# Designing a minibinder for a DUF3244 domain-containing protein

The target is a DUF3244 domain-containing protein from Bacteroidaceae.

Target sequence: MKTKLITLLCVLMSISFCFAQSKDEIEMIKVIKQEGNVVPSSLMEEPRAFLHQPWLSVSLPESKEAVISVQNQLNGRIVYQQAYFHVQGMMIDLSGMPAGTYQLRIEMDGTVYTGTFRL

Starting binder: GPLANALRLLGQLMQAPPGPYEFYLMIRIYRIMIRELRRKRRQPDRGDPNDPANQMMRRIVRAMLRAAREDLREAQMMFLIALANQ

Here is the predicted structure of the unmutated complex.
Amino acid sequence: MKTKLITLLCVLMSISFCFAQSKDEIEMIKVIKQEGNVVPSSLMEEPRAFLHQPWLSVSLPESKEAVISVQNQLNGRIVYQQAYFHVQGMMIDLSGMPAGTYQLRIEMDGTVYTGTFRL
Amino acid sequence: GPLANALRLLGQLMQAPPGPYEFYLMIRIYRIMIRELRRKRRQPDRGDPNDPANQMMRRIVRAMLRAAREDLREAQMMFLIALANQ
Repeated sequence: MKTKLITLLCVLMSISFCFAQSKDEIEMIKVIKQEGNVVPSSLMEEPRAFLHQPWLSVSLPESKEAVISVQNQLNGRIVYQQAYFHVQGMMIDLSGMPAGTYQLRIEMDGTVYTGTFRL
Repeated sequence: GPLANALRLLGQLMQAPPGPYEFYLMIRIYRIMIRELRRKRRQPDRGDPNDPANQMMRRIVRAMLRAAREDLREAQMMFLIALANQ
């Protein structure tokens, strides 16, 4: 009985700490890879990304195929790369990554979006 | 604050002898947790409601509320049993 109480209290304190931290929206910049495939950003069709350290949260405008990668900008090392199929949102665990500047890259529908964030 | 009070009561619980007082302290701690979880559930999401992190937190808070309420009922029953055995 005490073990369950302690566990719940620890989880509550952990999520309370997470709720107290500001989340940062990563500014995404559109990079057009294919000629003639320009999609107006006014349609809210751009992916959005948020940093909830140590978690990276990505929201796609609709259920799509996307390739998501994270690259350490200091050494150029790709620390995460995953293709997603028929998903609209995902969470990426960046725990264990050294402090520094990273580039998020989202490739979907022939268009590449990039954003820079710090850990 | 409320969580600081819960931690203080937890310290008292770890020192309490077996008996009804032990369960009384558990009941108080669960009530604080349920109040805080209800408050978090009422808070509007910060930022994008479609952010997967916000959706996950809402699910976690709801699951924790269910678990805490269930454990509170058990602690209340154990409190009454302990009183009857005095």

All structures and binding effects here come from computer prediction, and none has been measured.

## 1. Isoleucine in place of Leu7

If the binder takes on isoleucine in place of Leu7, in its first helix, its engagement with the target will likely be preserved. Neither version settles into a reliable position on the target, so there are no contacts to interpret. The starting design remains the template, the best design so far, on which each mutant is built.

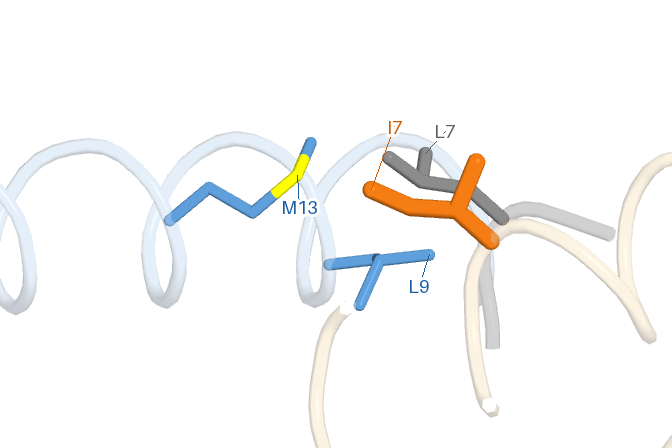
Isoleucine in place of binder Leu7, with target Leu9 and Met13; in close-ups the old side chain is gray, the new one orange and the target's residues blue. Here and below, any dashes link polar atoms that lie close in one sampled model; the text follows the consensus of the predictions, so the two can differ.

## 2. Proline in place of Glu36, arginine in place of Lys40

The mutant with these two swaps in the second helix is predicted to bind worse. Its placement is still uncertain, so contacts cannot say why. Proline tends to disrupt helices, which makes it a suspect, but its effect cannot be separated from the arginine's. Neither is kept.

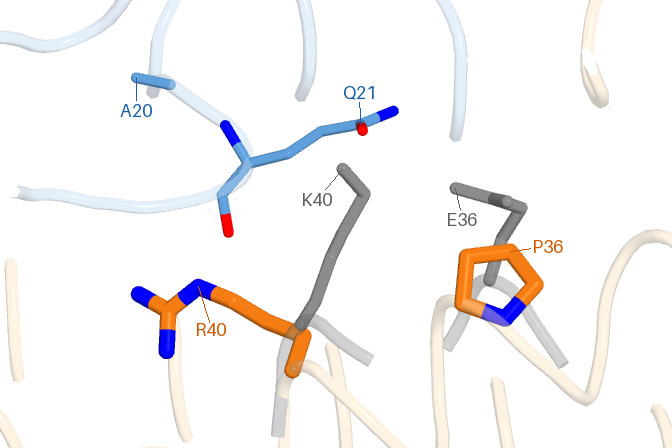
Proline in place of Glu36 and arginine in place of Lys40, with target Ala20 and Gln21 and the old binder overlaid on the new pose.

## 3. Glutamate in place of Gln43, tryptophan in place of Ala53

This pair, compared with the template, is predicted to enhance affinity greatly. The binder now has a credible docked position. Trp53, in the third helix, rests against the target's His52, Trp55 and Met91 and makes a backbone hydrogen bond to its Ser57. Glu43, in the second helix, only grazes target Phe19.

A large aromatic ring can cover much more of this strand surface than alanine's methyl group, so tryptophan is the likelier contributor, though it is not tested alone. Both swaps enter the template.

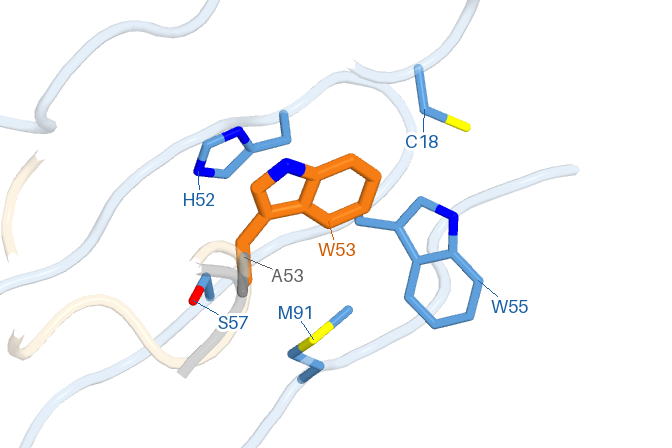
Tryptophan in place of Ala53, with target Cys18, His52, Trp55, Ser57 and Met91.

## 4. Tyrosine in place of Asp48

Should the binder carry tyrosine in place of Asp48, its predicted affinity will rise sharply. This residue sits in the loop between the second and third helices. Aspartate touches the target's Arg48 and Phe50, forming a salt bridge with the arginine. Tyrosine keeps both neighbors without the salt bridge. Meanwhile, target Phe19 gains contact with binder Trp53 and loses it with Val61.

An aromatic ring can lie against both arginine's flat charged group and a phenyl ring, which may be worth more than an exposed ion pair. Tyr48 is carried forward.

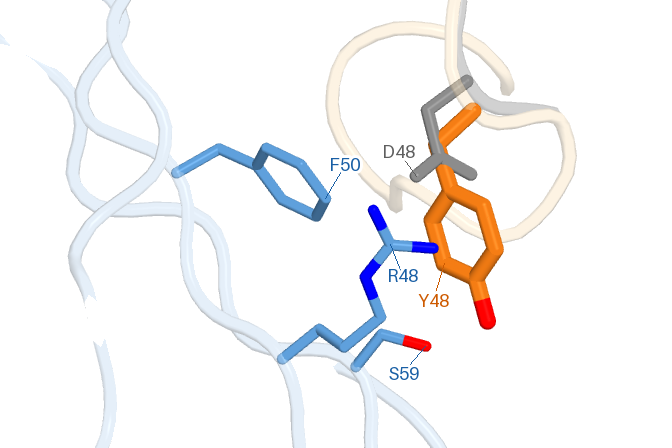
Tyrosine in place of Asp48, with target Arg48, Phe50 and Ser59.

## 5. Leucine in place of Lys40

Against the target, leucine in place of Lys40 makes for a better binder in the prediction. The lysine reaches from the second helix to the target's Leu12, Ser16 and Phe19, hydrogen bonding to the serine. Leucine touches only Phe19, while binder Ile60 picks up target Ile15.

This face of the target helix is mostly greasy, so removing a charge from it plausibly outweighs the lost hydrogen bond. Leu40 joins the template.

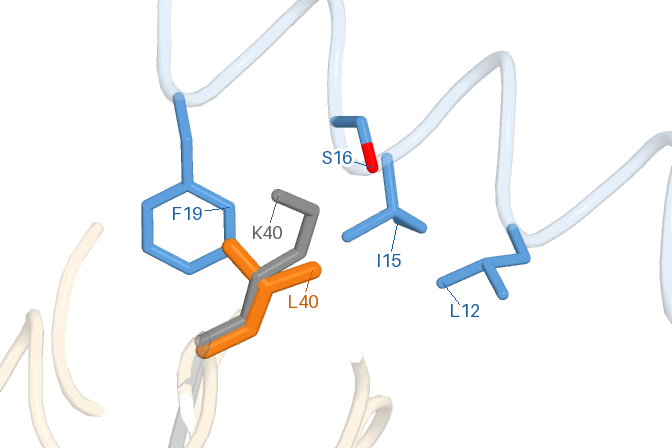
Leucine in place of Lys40, with target Leu12, Ile15, Ser16 and Phe19.

## 6. Lysine in place of Val61

If the binder takes on lysine in place of Val61, its engagement will likely be severely impaired. In the current template this third-helix valine touches target Phe19, and so does the lysine. However, binder Glu43 and Pro44 lose Phe19, and Tyr48 loses target Phe50. New contacts, from binder Glu36 to target Leu12 and from binder Arg46 to target Ser22 and Phe50, evidently do not compensate.

A long, charged side chain probably unsettles the nonpolar cluster around Phe19. Val61 stays.

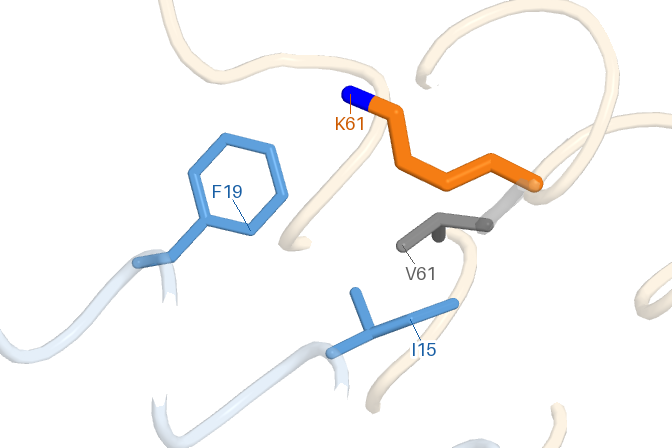
Lysine in place of Val61, with target Ile15 and Phe19.

## 7. Isoleucine in place of Leu7

On the present template, the mutant with isoleucine in place of Leu7 is expected to bind about as well. Both side chains lean on target Met13. They have the same size and similar greasiness, and the methionine seems indifferent to where they branch. The template is unchanged.

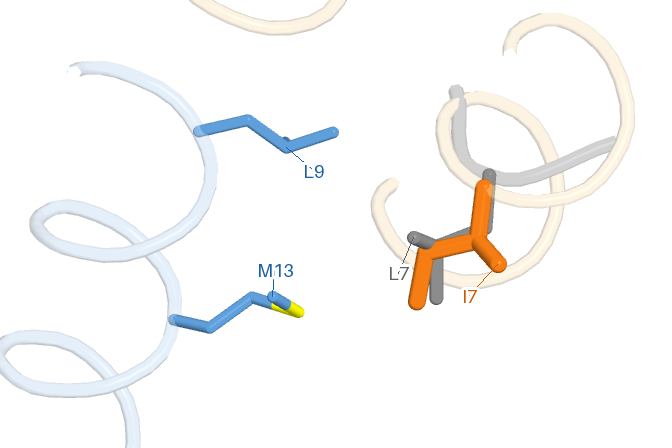
Isoleucine in place of Leu7, with target Leu9 and Met13.

## 8. Asparagine in place of Tyr48, isoleucine in place of Ala68

These swaps, compared with the template, are predicted to reduce affinity greatly. Asn48 retains target Phe50 but loses Arg48. In the third helix, Ile68 sits firmly against target Leu8, which alanine only brushes. Binder Met64 gains target Ile15 and Asp71 nestles against target Lys4, while Met26 loses target Lys2 and Glu74 loses its salt bridge to Lys4.

Given the fourth mutant, removing the aromatic ring is the likelier cause, although isoleucine may share the blame. Both are dropped.

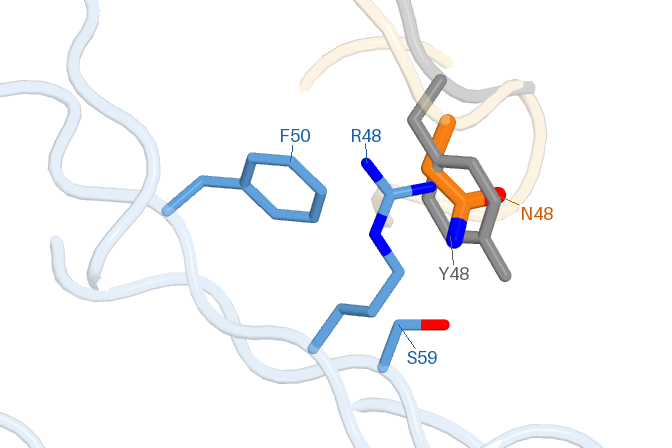
Asparagine in place of Tyr48, with target Arg48, Phe50 and Ser59.

## 9. Methionine in place of Leu40, asparagine in place of Asp71

Should the binder carry both swaps, its computed affinity will fall. Methionine extends beyond target Phe19 to Leu12, Ile15 and Ser16, and binder Tyr30 gains a hydrogen bond to the backbone of target Leu5. In the third helix, however, neutral Asn71 gives up aspartate's salt bridge with target Lys4 and only skims Lys4 and Leu8.

Either the lost charge pair or methionine's greater flexibility could be responsible. Wider contact does not guarantee a better prediction, and the template stays.

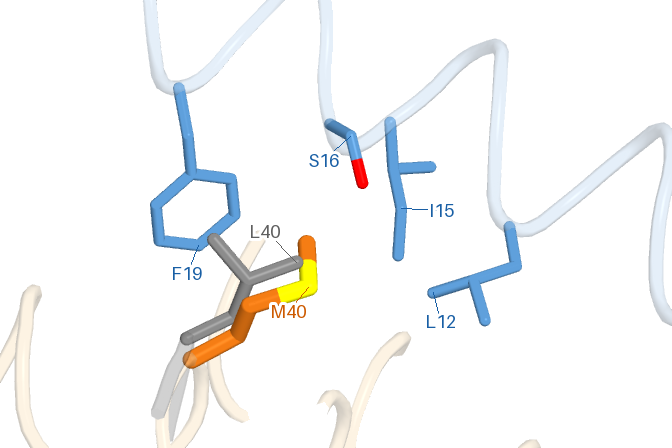
Methionine in place of Leu40, with target Leu12, Ile15, Ser16 and Phe19.

## 10. Valine in place of Leu7, leucine in place of Ala68

Against the target, this combination makes for an essentially unchanged binder in the model. The smaller Val7 still reaches target Met13, and Leu68 fills in against target Leu8. Binder Glu36, Leu40 and Asp71 add contact with target Leu12, Ser16 and Lys4, respectively, while Glu74 loses its salt bridge.

Unless the swaps cancel out, both positions tolerate a change in size. That adds to the suspicion that Asn48 drove the eighth mutant's decline. Neither swap is kept.

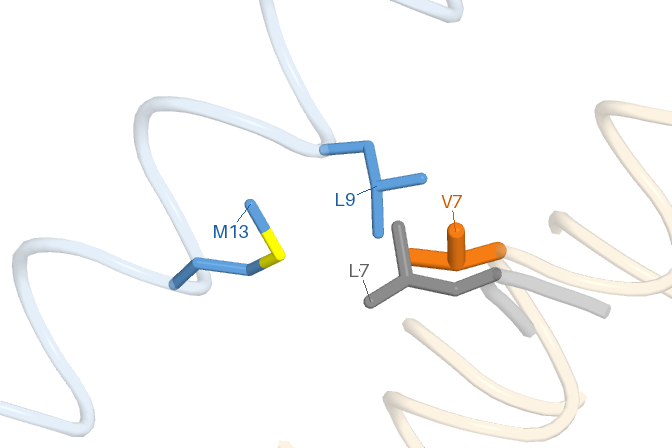
Valine in place of Leu7, with target Leu9 and Met13.

## 11. Proline in place of Glu74

If the binder takes on proline in place of Glu74, its engagement will likely be preserved. This third-helix glutamate lies against target Met1 and forms a salt bridge with target Lys4. Proline has only a glancing contact with Met1, and binder Phe23 and Met26 lose target Met1 and Lys2, respectively.

These contacts at the very tip of the target chain appear to contribute little, even with a helix breaker present. With no gain, the template stands.

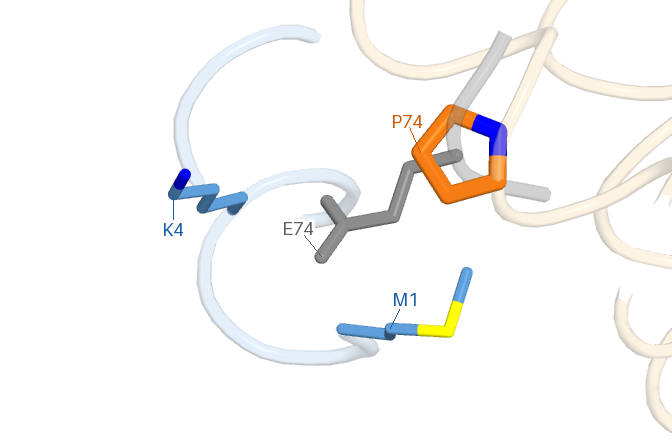
Proline in place of Glu74, with target Met1 and Lys4.

## 12. Glutamine in place of Glu43, aspartate in place of Tyr48

The mutant restoring these two starting residues is predicted to bind far worse. Gln43 only grazes target Phe19, which Glu43 contacts more fully in this template. Asp48 touches target Arg48 and Phe50 and recovers the salt bridge.

The result fits a preference for tyrosine over that ion pair, though the glutamine may add to the loss. Glu43 and Tyr48 remain.

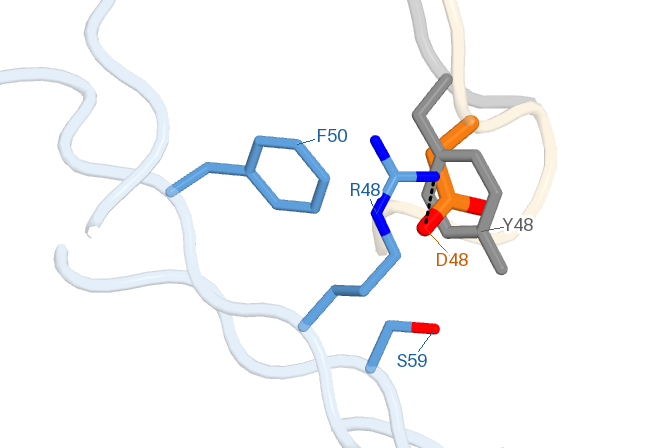
Aspartate in place of Tyr48, with target Arg48, Phe50 and Ser59.

## 13. Alanine in place of Pro44

Alanine in place of Pro44, compared with the template, is predicted to enhance affinity. Both residues touch target Phe19 from the second helix, so the contacts do not explain the gain. Alanine can donate the backbone hydrogen bond that proline cannot, and may steady this part of the helix. Ala44 is carried forward.

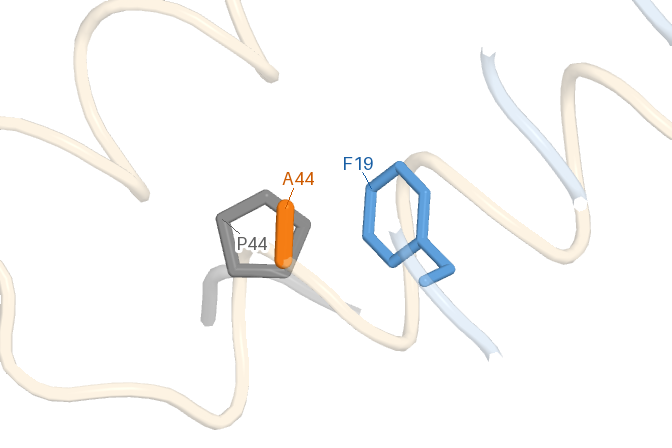
Alanine in place of Pro44, with target Phe19.

## 14. Aspartate in place of Glu74

Should the binder carry aspartate in place of Glu74, its predicted affinity will hold steady. The shorter acid loses the salt bridge to target Lys4 and scarcely reaches target Met1, which binder Met78 now contacts. As with proline here, the bridge looks dispensable. The template keeps Glu74.

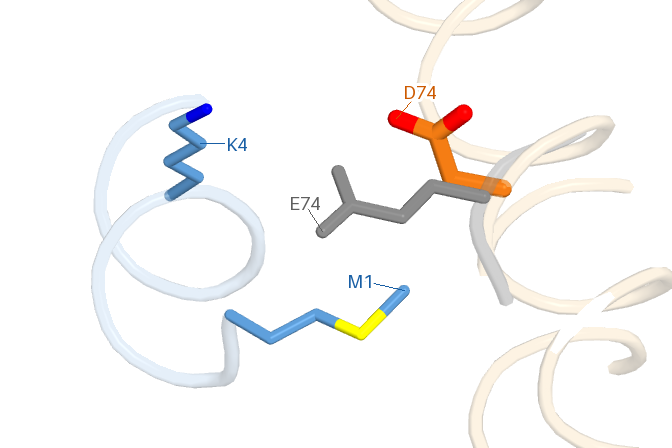
Aspartate in place of Glu74, with target Met1 and Lys4.

## 15. Arginine in place of Met57, valine in place of Ile60

Against the target, these third-helix swaps make for a worse binder in the prediction. Met57 covers target Ile15 and Phe19, whereas arginine loses Ile15 and brings its positive charge near target Lys23. Val60 keeps isoleucine's contact with Ile15 and adds Phe19, but binder Leu40, Glu43 and Ala44 all lose Phe19.

Charge repulsion and a disturbed nonpolar cluster are plausible causes, though valine's share is unknown. Both swaps are discarded.

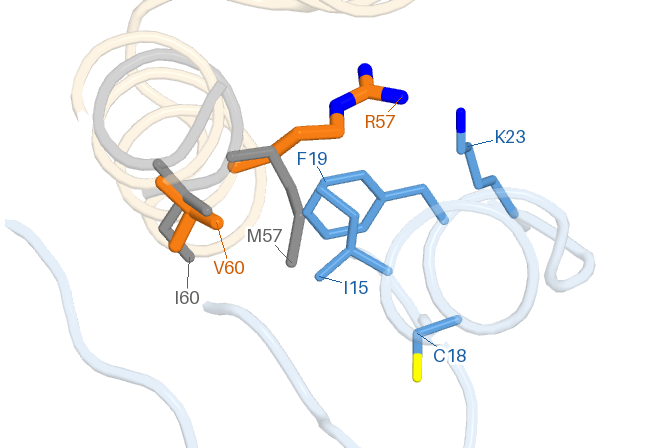
Arginine in place of Met57 and valine in place of Ile60, with target Ile15, Cys18, Phe19 and Lys23.

## 16. Aspartate in place of Tyr48

If the binder takes on aspartate in place of Tyr48 alone, its engagement will likely be impaired. Like tyrosine, aspartate touches target Phe50. It forms a salt bridge with target Arg48, but also sits near the like charge of target Glu25. Binder Val61 gains target Phe19, while Pro52 loses target Met90.

This single swap supports the predicted preference for the aromatic ring, with repulsion from Glu25 as a possible added cost. Tyr48 stays.

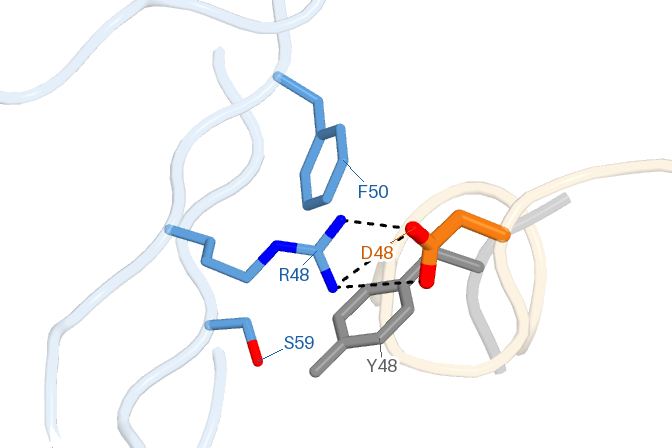
Aspartate in place of Tyr48, with target Arg48, Phe50 and Ser59.

## The resulting design and what the target favors

The best design overall is the thirteenth mutant, which differs from the start by Leu40, Glu43, Ala44, Tyr48 and Trp53. It is predicted to bind far better than the starting design, with a confidently modelled interface.

Final binder: GPLANALRLLGQLMQAPPGPYEFYLMIRIYRIMIRELRRLRREADRGYPNDPWNQMMRRIVRAMLRAAREDLREAQMMFLIALANQ

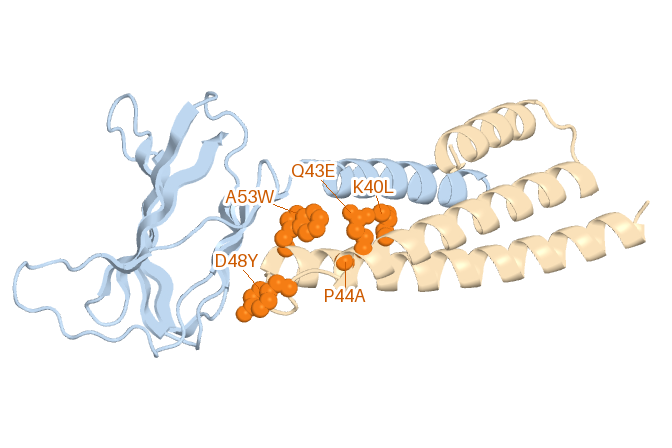
The whole final complex, with the target pale blue, the binder pale orange and side chains that differ from the start as orange spheres.

The predictions favor aromatic side chains against the target's strands. Binder Tyr48, beside target Arg48 and Phe50, has the clearest support. Trp53, introduced together with Glu43, links target His52 and Met91 to Cys18 and Phe19 on the target helix. Nearby, binder Asn50 and Asp51 hydrogen bond to the strands, and Pro52 and Met56 rest on target Met91, though these four positions are untested.

Along the target helix, the predictions favor nonpolar partners: leucine at binder position 40, alanine rather than proline at 44, and retention of Met57, Ile60 and Val61 around target Ile15 and Phe19. Binder Leu3, Leu10, Met26, Met33 and Met64, also untested, extend that greasy surface. Asp71 opposite target Lys4 may be worth keeping, while positions 7 and 74 tolerate the swaps tried, as does 68 with leucine.

The predictions argue against a small polar residue at binder position 48, even one offering a salt bridge, and against positive charges crowding target Phe19 from positions 40, 61 and probably 57.